Q: What is the target, and where does the binder sit?

A: It is a bacterial DsrE family protein. The site is a largely hydrophobic surface formed by helices, strands and neighboring loops.

Q: Here is the target sequence: MNTETRDLVVVVTHGIDHELSSVGLVIALGGMTSGLKVSIFLTSSGVDLVRRGAADTTHVKPLEPLADMLRDFVARGGTLWACTPCVKSRGYTQENLMEGVVIAGSSVMHELIKRGAATLSF

The starting minibinder, 77 residues long, is: SGPAPVSDADMEELRRMFMIAIEYPEKMADEFEKFFRRKGFKDVDEFAREAREAAKKGPSALAAVVIKYYMKLVASQ

The predicted pose of the binder on its target:
């Protein structure tokens, strides 16, 4: 069988109040629904999405609430990375972040790209 | 000859289309079709049919279809 699940890396750069951040989550969930192995790499303001409680009031209608999409993504086995320098510059530690987030450098994304992962950025 | 590569400008266009599709999924199904045609995607008619059906259900269903076919486009490059 020659079918290989292709990885999709979704890069989210905008903060919790930007519509593109919610769109990025919709795209990541849509990729999983389509049978892809999906990773989200949060960088710049995007790391704020996963500070505990930060997303709780964000709801870009008619999409699902942002916090619900984040929890659903992790519950469905998605990989959720928060960029190390971006987390450090904000003074966040692992305890400040929601469950299921991995603090990591961009090399985790680069390794997937080298193996043929598709990318979309928001 | 295969479809044209996805450029940085194409990525910016896709982001805008996804954002607009939040409010106007049925309209944007047509715009996504135009995007795939400009790239020379061979399965564009199949995409158009699925995308129009999905758009009636809402922007999340449309996104799943667009990503399915985007991955096919990228795999053909």
């Amino acid at each position: 069988m020659n079918t290989e699940t292709r990885d999709l890396v979704v890069v989210v750069t905008h903060g919790i109040d930007h519509e593109l951040s919610s769109v990025g989550l919709v795209i990541a969930l849509g990729g999983m629904t389509s049978g892809l192995k999906v990773s989200i790499f949060l960088t710049s303001s995007g790391v704020d999405l996963v500070r505990r409680g930060a997303a709780d009031t964000t709801h870009v209608k008619p999409l699902e609430p942002l916090a619900d999409m984040l929890r659903d993504f992790v519950a469905r086995g998605g990989t959720l990375w928060a960029c190390t320098p971006c987390v450090k510059s904000r003074g966040y530690t692992q305890e400040n972040l929601m469950e299921g987030v991995v603090i990591a450098g961009s090399s985790v994304m680069h390794e997937l790209i080298k193996r043929g992962a598709a990318t979309l950025s928001f | 000859s295969g479809p044209a590569p996805v450029s940085d400008a194409d990525m910016e266009e896709l982001r805008r289309m996804f954002m607009i599709a939040i409010e106007y999924p049925e309209k944007m199904a047509d715009e996504f079709e135009k995007f795939f045609r400009r790239k020379g995607f061979k399965d564009v008619d199949e995409f158009a049919r699925e995308a129009r059906e999905a758009a009636k259900k809402g922007p999340s269903a449309l996104a799943a279809v667009v990503i399915k076919y985007y991955m096919k486009l990228v795999a053909s490059q």

How are the designs compared?

A: Structures and outcomes alike are computed rather than measured, with each effect inferred by comparing predicted interfaces. Each design makes one substitution in the baseline, the best binder so far.

Q: What does Ala75→Glu do in the binder's fourth helix?

A: Predicted affinity is essentially unchanged, so alanine stays. Both side chains only graze target Arg6, and the added negative charge forms no steady salt bridge.

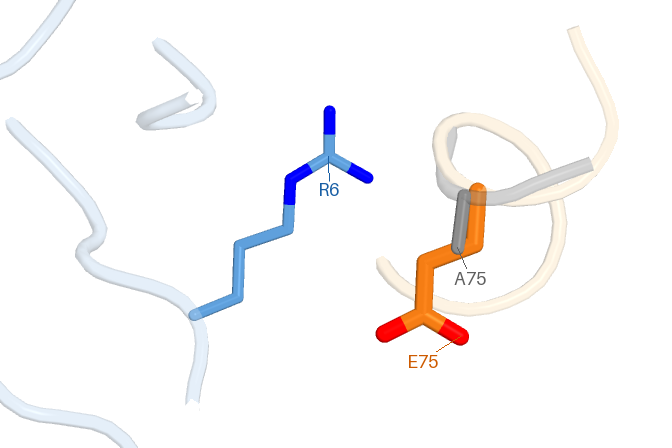
Ala75→Glu near target Arg6, with the old side chain gray, the new one orange and target residues blue. Dashes in these pictures mark polar contacts in a single prediction; the text goes by what most predictions agree on, which may be fewer bonds.

Q: And Leu14→Ala, in the first helix?

A: Computed binding goes down, and leucine is kept. It only brushes target Leu120, yet with alanine the binder cannot be placed reliably. Leucine may support the binder's own fold.

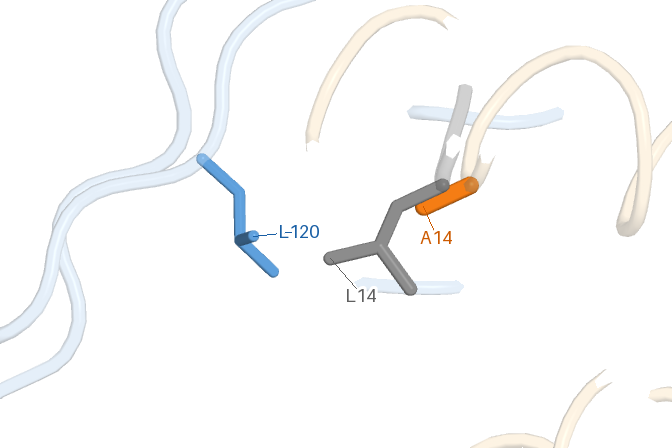
Leu14→Ala beside target Leu120.

Q: What about Ser60→Tyr, in the fourth helix?

A: This design is predicted to bind far better and becomes the baseline. Serine hardly reaches target Val26, whereas tyrosine lies against Val26, Leu63 and Met69 and hydrogen-bonds to the Glu64 backbone. Its ring probably fills a hydrophobic patch while its hydroxyl anchors it.

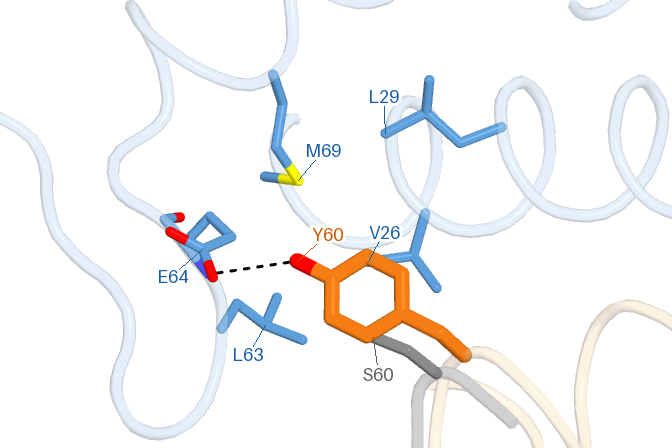
Ser60→Tyr among target Val26, Leu29, Leu63, Glu64 and Met69.

Q: How does Met11→Lys fare in the first helix?

A: Predicted affinity increases, and lysine is carried forward. Methionine's contact with target Leu120 gives way to hydrogen bonds with the backbone and side chain of Thr119. These apparently outweigh losses nearby: binder Arg15 lets go of the target's Ser121 side chain, and binder Tyr70 loses its bond to the Thr119 backbone.

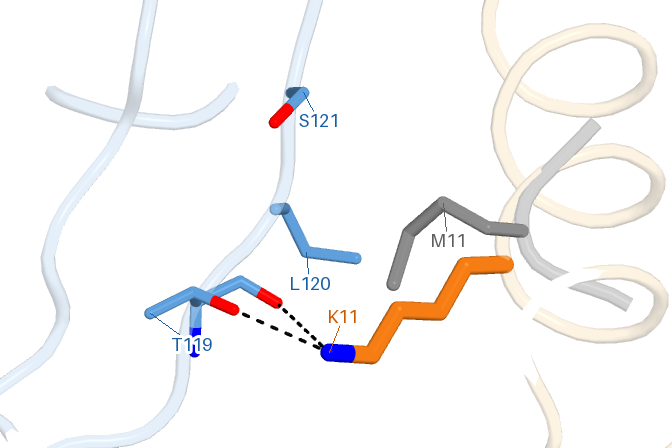
Met11→Lys beside target Thr119, Leu120 and Ser121.

Q: One turn along, what comes of Arg15→His?

A: Computed binding goes down sharply, so arginine stays. It rests on target Leu20 and Phe122 and hydrogen-bonds to the Ser121 backbone. Histidine may be too short to do the same, though its complex is too uncertain to show contacts.

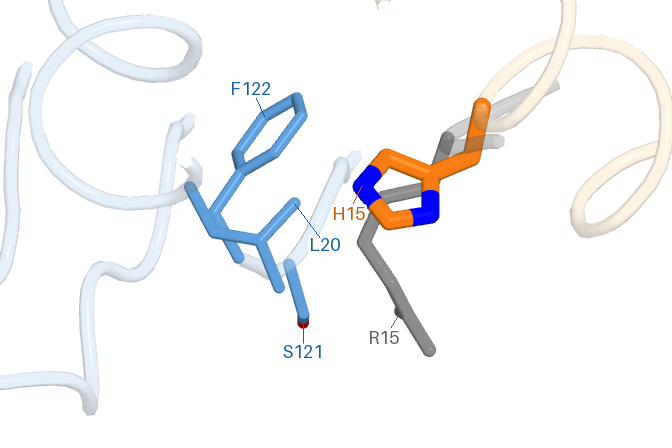
Arg15→His with target Leu20, Ser121 and Phe122.

Q: And Met19→Trp, on the same helix?

A: It is predicted to bind much worse, and methionine remains. The side chain's contact shifts from target Leu20 to Glu19 and Val23. Meanwhile, binder Lys11 loses its bond to the target's Thr119 backbone, and binder Ile22 leaves target Val26. The bulky ring may displace the helix.

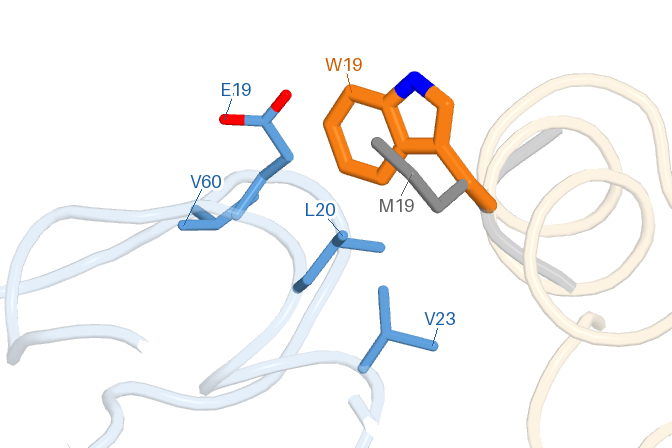
Met19→Trp among target Glu19, Leu20, Val23 and Val60.

Q: What happens with Arg15→Met?

A: Predicted affinity decreases, so the baseline stands. Methionine still covers target Leu20 and Phe122 but cannot donate a hydrogen bond to the Ser121 backbone. That bond seems to matter, even though binder Tyr70 regains its own to target Thr119.

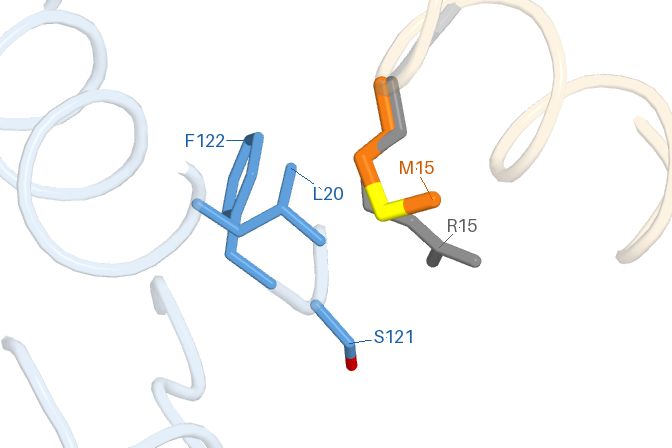
Arg15→Met with target Leu20, Ser121 and Phe122.

Q: And Lys68→Thr, in the fourth helix?

A: Computed binding goes down, and lysine stays. Both residues only skim target Ser34, so the contacts do not explain it. Threonine's poorer fit to helices might contribute.

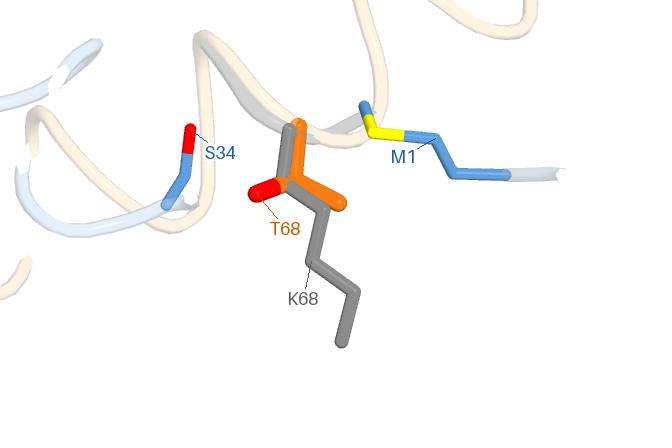
Lys68→Thr near target Met1 and Ser34.

Q: What does Tyr60→Ser do?

A: The design is predicted to bind worse, so tyrosine is retained. Serine loses the target's Met69 and the Glu64 backbone bond, and scarcely meets Val26 and Leu63. Binder Ile22 also loses Val26, and a new contact between binder Met71 and target Leu8 evidently cannot compensate.

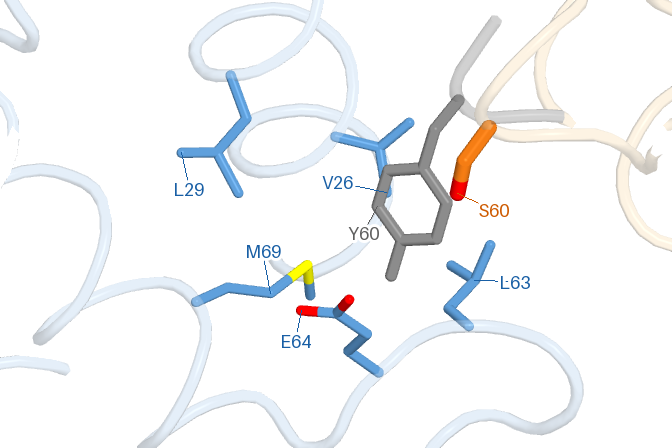
Tyr60→Ser among target Val26, Leu29, Leu63, Glu64 and Met69.

Q: How about Val74→Ile, near that helix's end?

A: Computed binding holds about level, and valine stays. The larger isoleucine settles against target Ala118, which valine only grazes, but closer contact here brings no clear benefit.

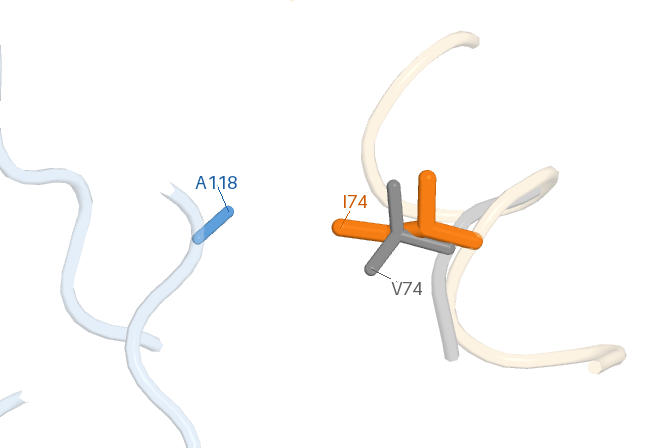
Val74→Ile beside target Ala118.

Q: In the first helix, what follows from Phe18→Leu?

A: Predicted affinity decreases steeply, so phenylalanine is kept. Its ring spans target Ile27 and Phe122, while leucine reaches only Ile27. Binder Lys11 also loses its bond to the target's Thr119 backbone. The ring seems needed to bridge the target's helix and strand.

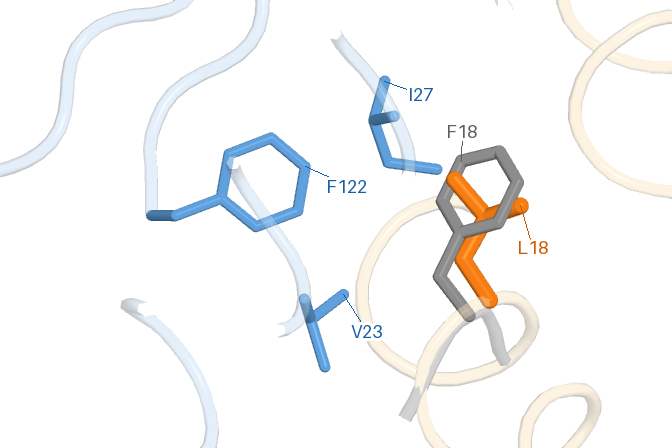
Phe18→Leu with target Val23, Ile27 and Phe122.

Q: And Lys11→Tyr?

A: That design is predicted to bind far worse, and lysine stays. Tyrosine trades the hydrogen bonds with target Thr119 for contact with Leu120, while binder Tyr70 recovers its Thr119 backbone bond. This resembles the methionine arrangement, suggesting that bonding to the strand is worth more here than covering Leu120.

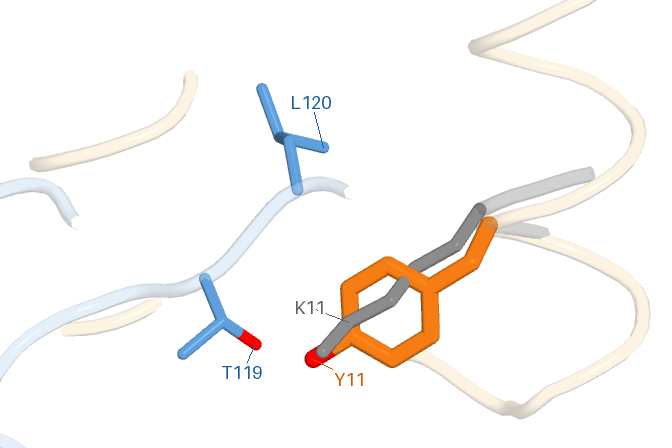
Lys11→Tyr beside target Thr119 and Leu120.

Q: What about Tyr70→Val, in the fourth helix?

A: Computed binding goes down a long way, leaving the baseline as it is. Tyrosine leans on target Leu120, and valine yields no trustworthy placement of the binder. The short, branched side chain may leave a gap.

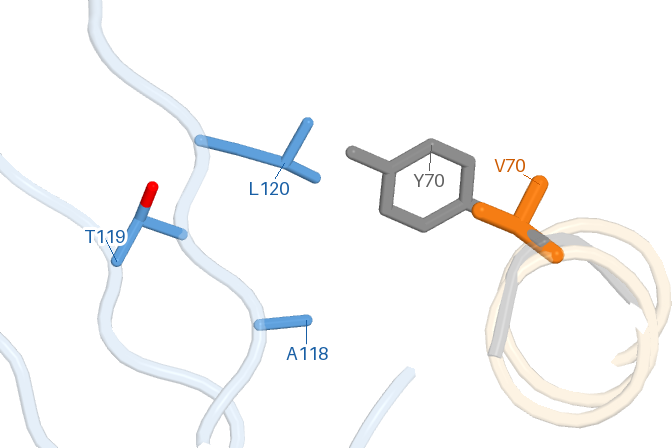
Tyr70→Val near target Ala118, Thr119 and Leu120.

Q: And Lys72→Arg, two residues on?

A: Predicted affinity hardly moves, so lysine remains. Neither residue makes a lasting contact with the target, and the positive charge is preserved.

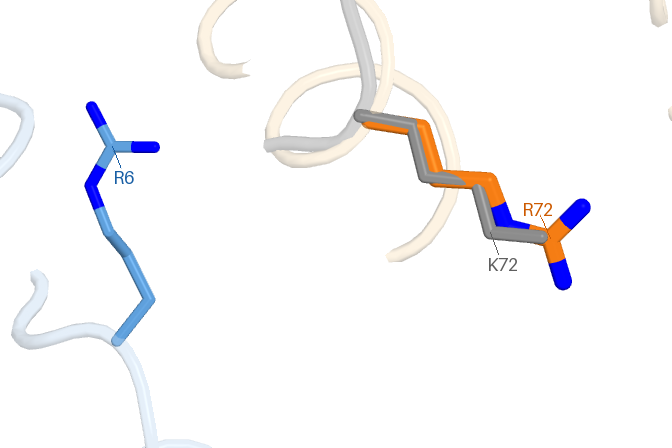
Lys72→Arg shown with target Arg6.

Q: What does Ala63→Arg do in the same helix?

A: It is predicted to bind much worse, and alanine stays. Alanine sits lightly against target Val26, Ile27 and Gly30. With arginine the binder docks differently, forming a salt bridge to target Asp17 and hydrogen bonds to Thr57 and Thr58. The original spot probably has no room for a long, charged side chain.

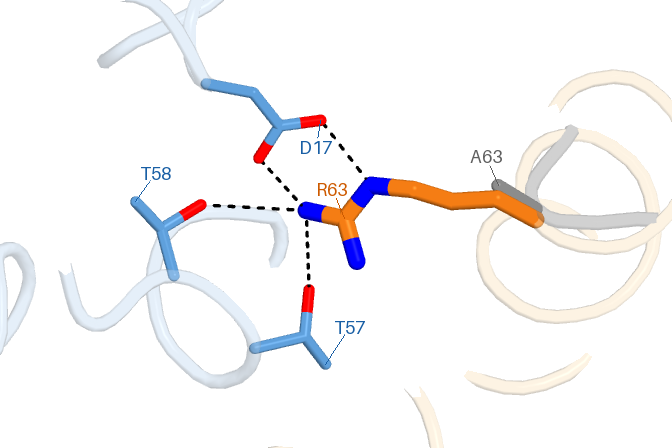
Ala63→Arg with target Asp17, Thr57 and Thr58, the old binder overlaid on the new pose.

Q: How does Phe18→Tyr compare?

A: Predicted affinity decreases greatly, so phenylalanine stays. The ring still meets target Ile27 and Phe122, but binder Lys11 loses its bonds to target Thr119. The added hydroxyl may suit this nonpolar patch poorly and shift the helix.

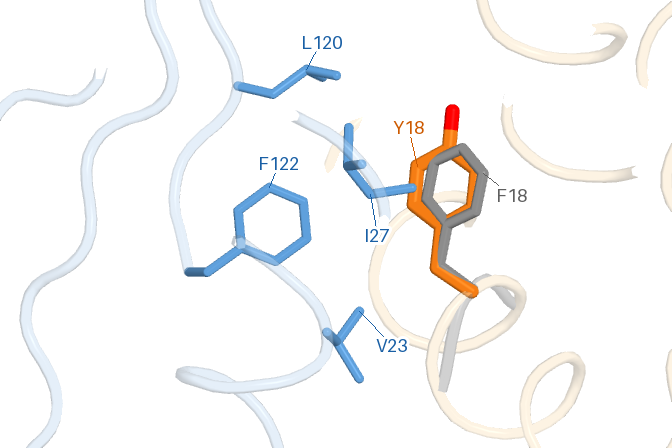
Phe18→Tyr among target Val23, Ile27, Leu120 and Phe122.

Q: And Ala21→Met, in the first helix?

A: Computed binding goes up, and methionine joins the baseline. Alanine has no persistent target contact, while methionine just reaches Val26 and Ile27. It may extend the hydrophobic surface, though such light contacts explain the gain only partly.

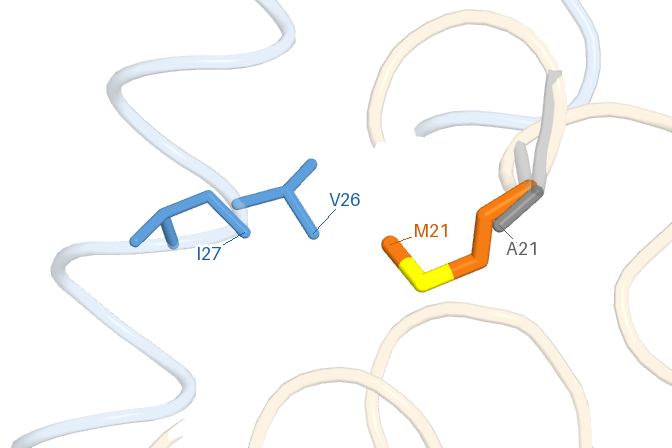
Ala21→Met near target Val26 and Ile27.

Q: Which design is best overall?

A: The one combining Met11→Lys, Ala21→Met and Ser60→Tyr. It is predicted to bind far better than the start, with a confidently modelled interface. Its sequence is: SGPAPVSDADKEELRRMFMIMIEYPEKMADEFEKFFRRKGFKDVDEFAREAREAAKKGPYALAAVVIKYYMKLVASQ

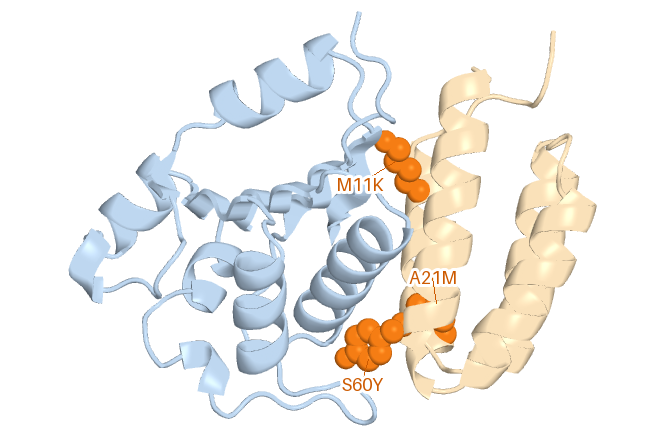
The final complex, with the target pale blue, the binder pale orange and the side chains that differ from the start as orange spheres.

Q: What does this target want from a binder?

A: The predictions favor a hydrophobic face on the binder's first and fourth helices, secured by hydrogen bonds to the target's backbone. Binder position 60 suits tyrosine, which covers target Val26, Leu63 and Met69 while bonding to Glu64. Positions 11 and 15 suit long, flexible donors, lysine and arginine, which reach target Thr119 and Ser121.

Between these anchors, the predictions favor phenylalanine at binder position 18, methionines at 19 and 21, and tyrosine at 70. Binder Ile22, Ala64, Ile67 and Met71 complete the face, though no substitution tests them. Leu14 and Lys68 are worth keeping despite their faint contacts.

The changes to avoid are bulky or charged replacements like tryptophan at 19 and arginine at 63, smaller side chains at the aromatic positions, a hydroxyl on the ring at 18, and substitutions at 11 or 15 that give up their bonds to the target's strand.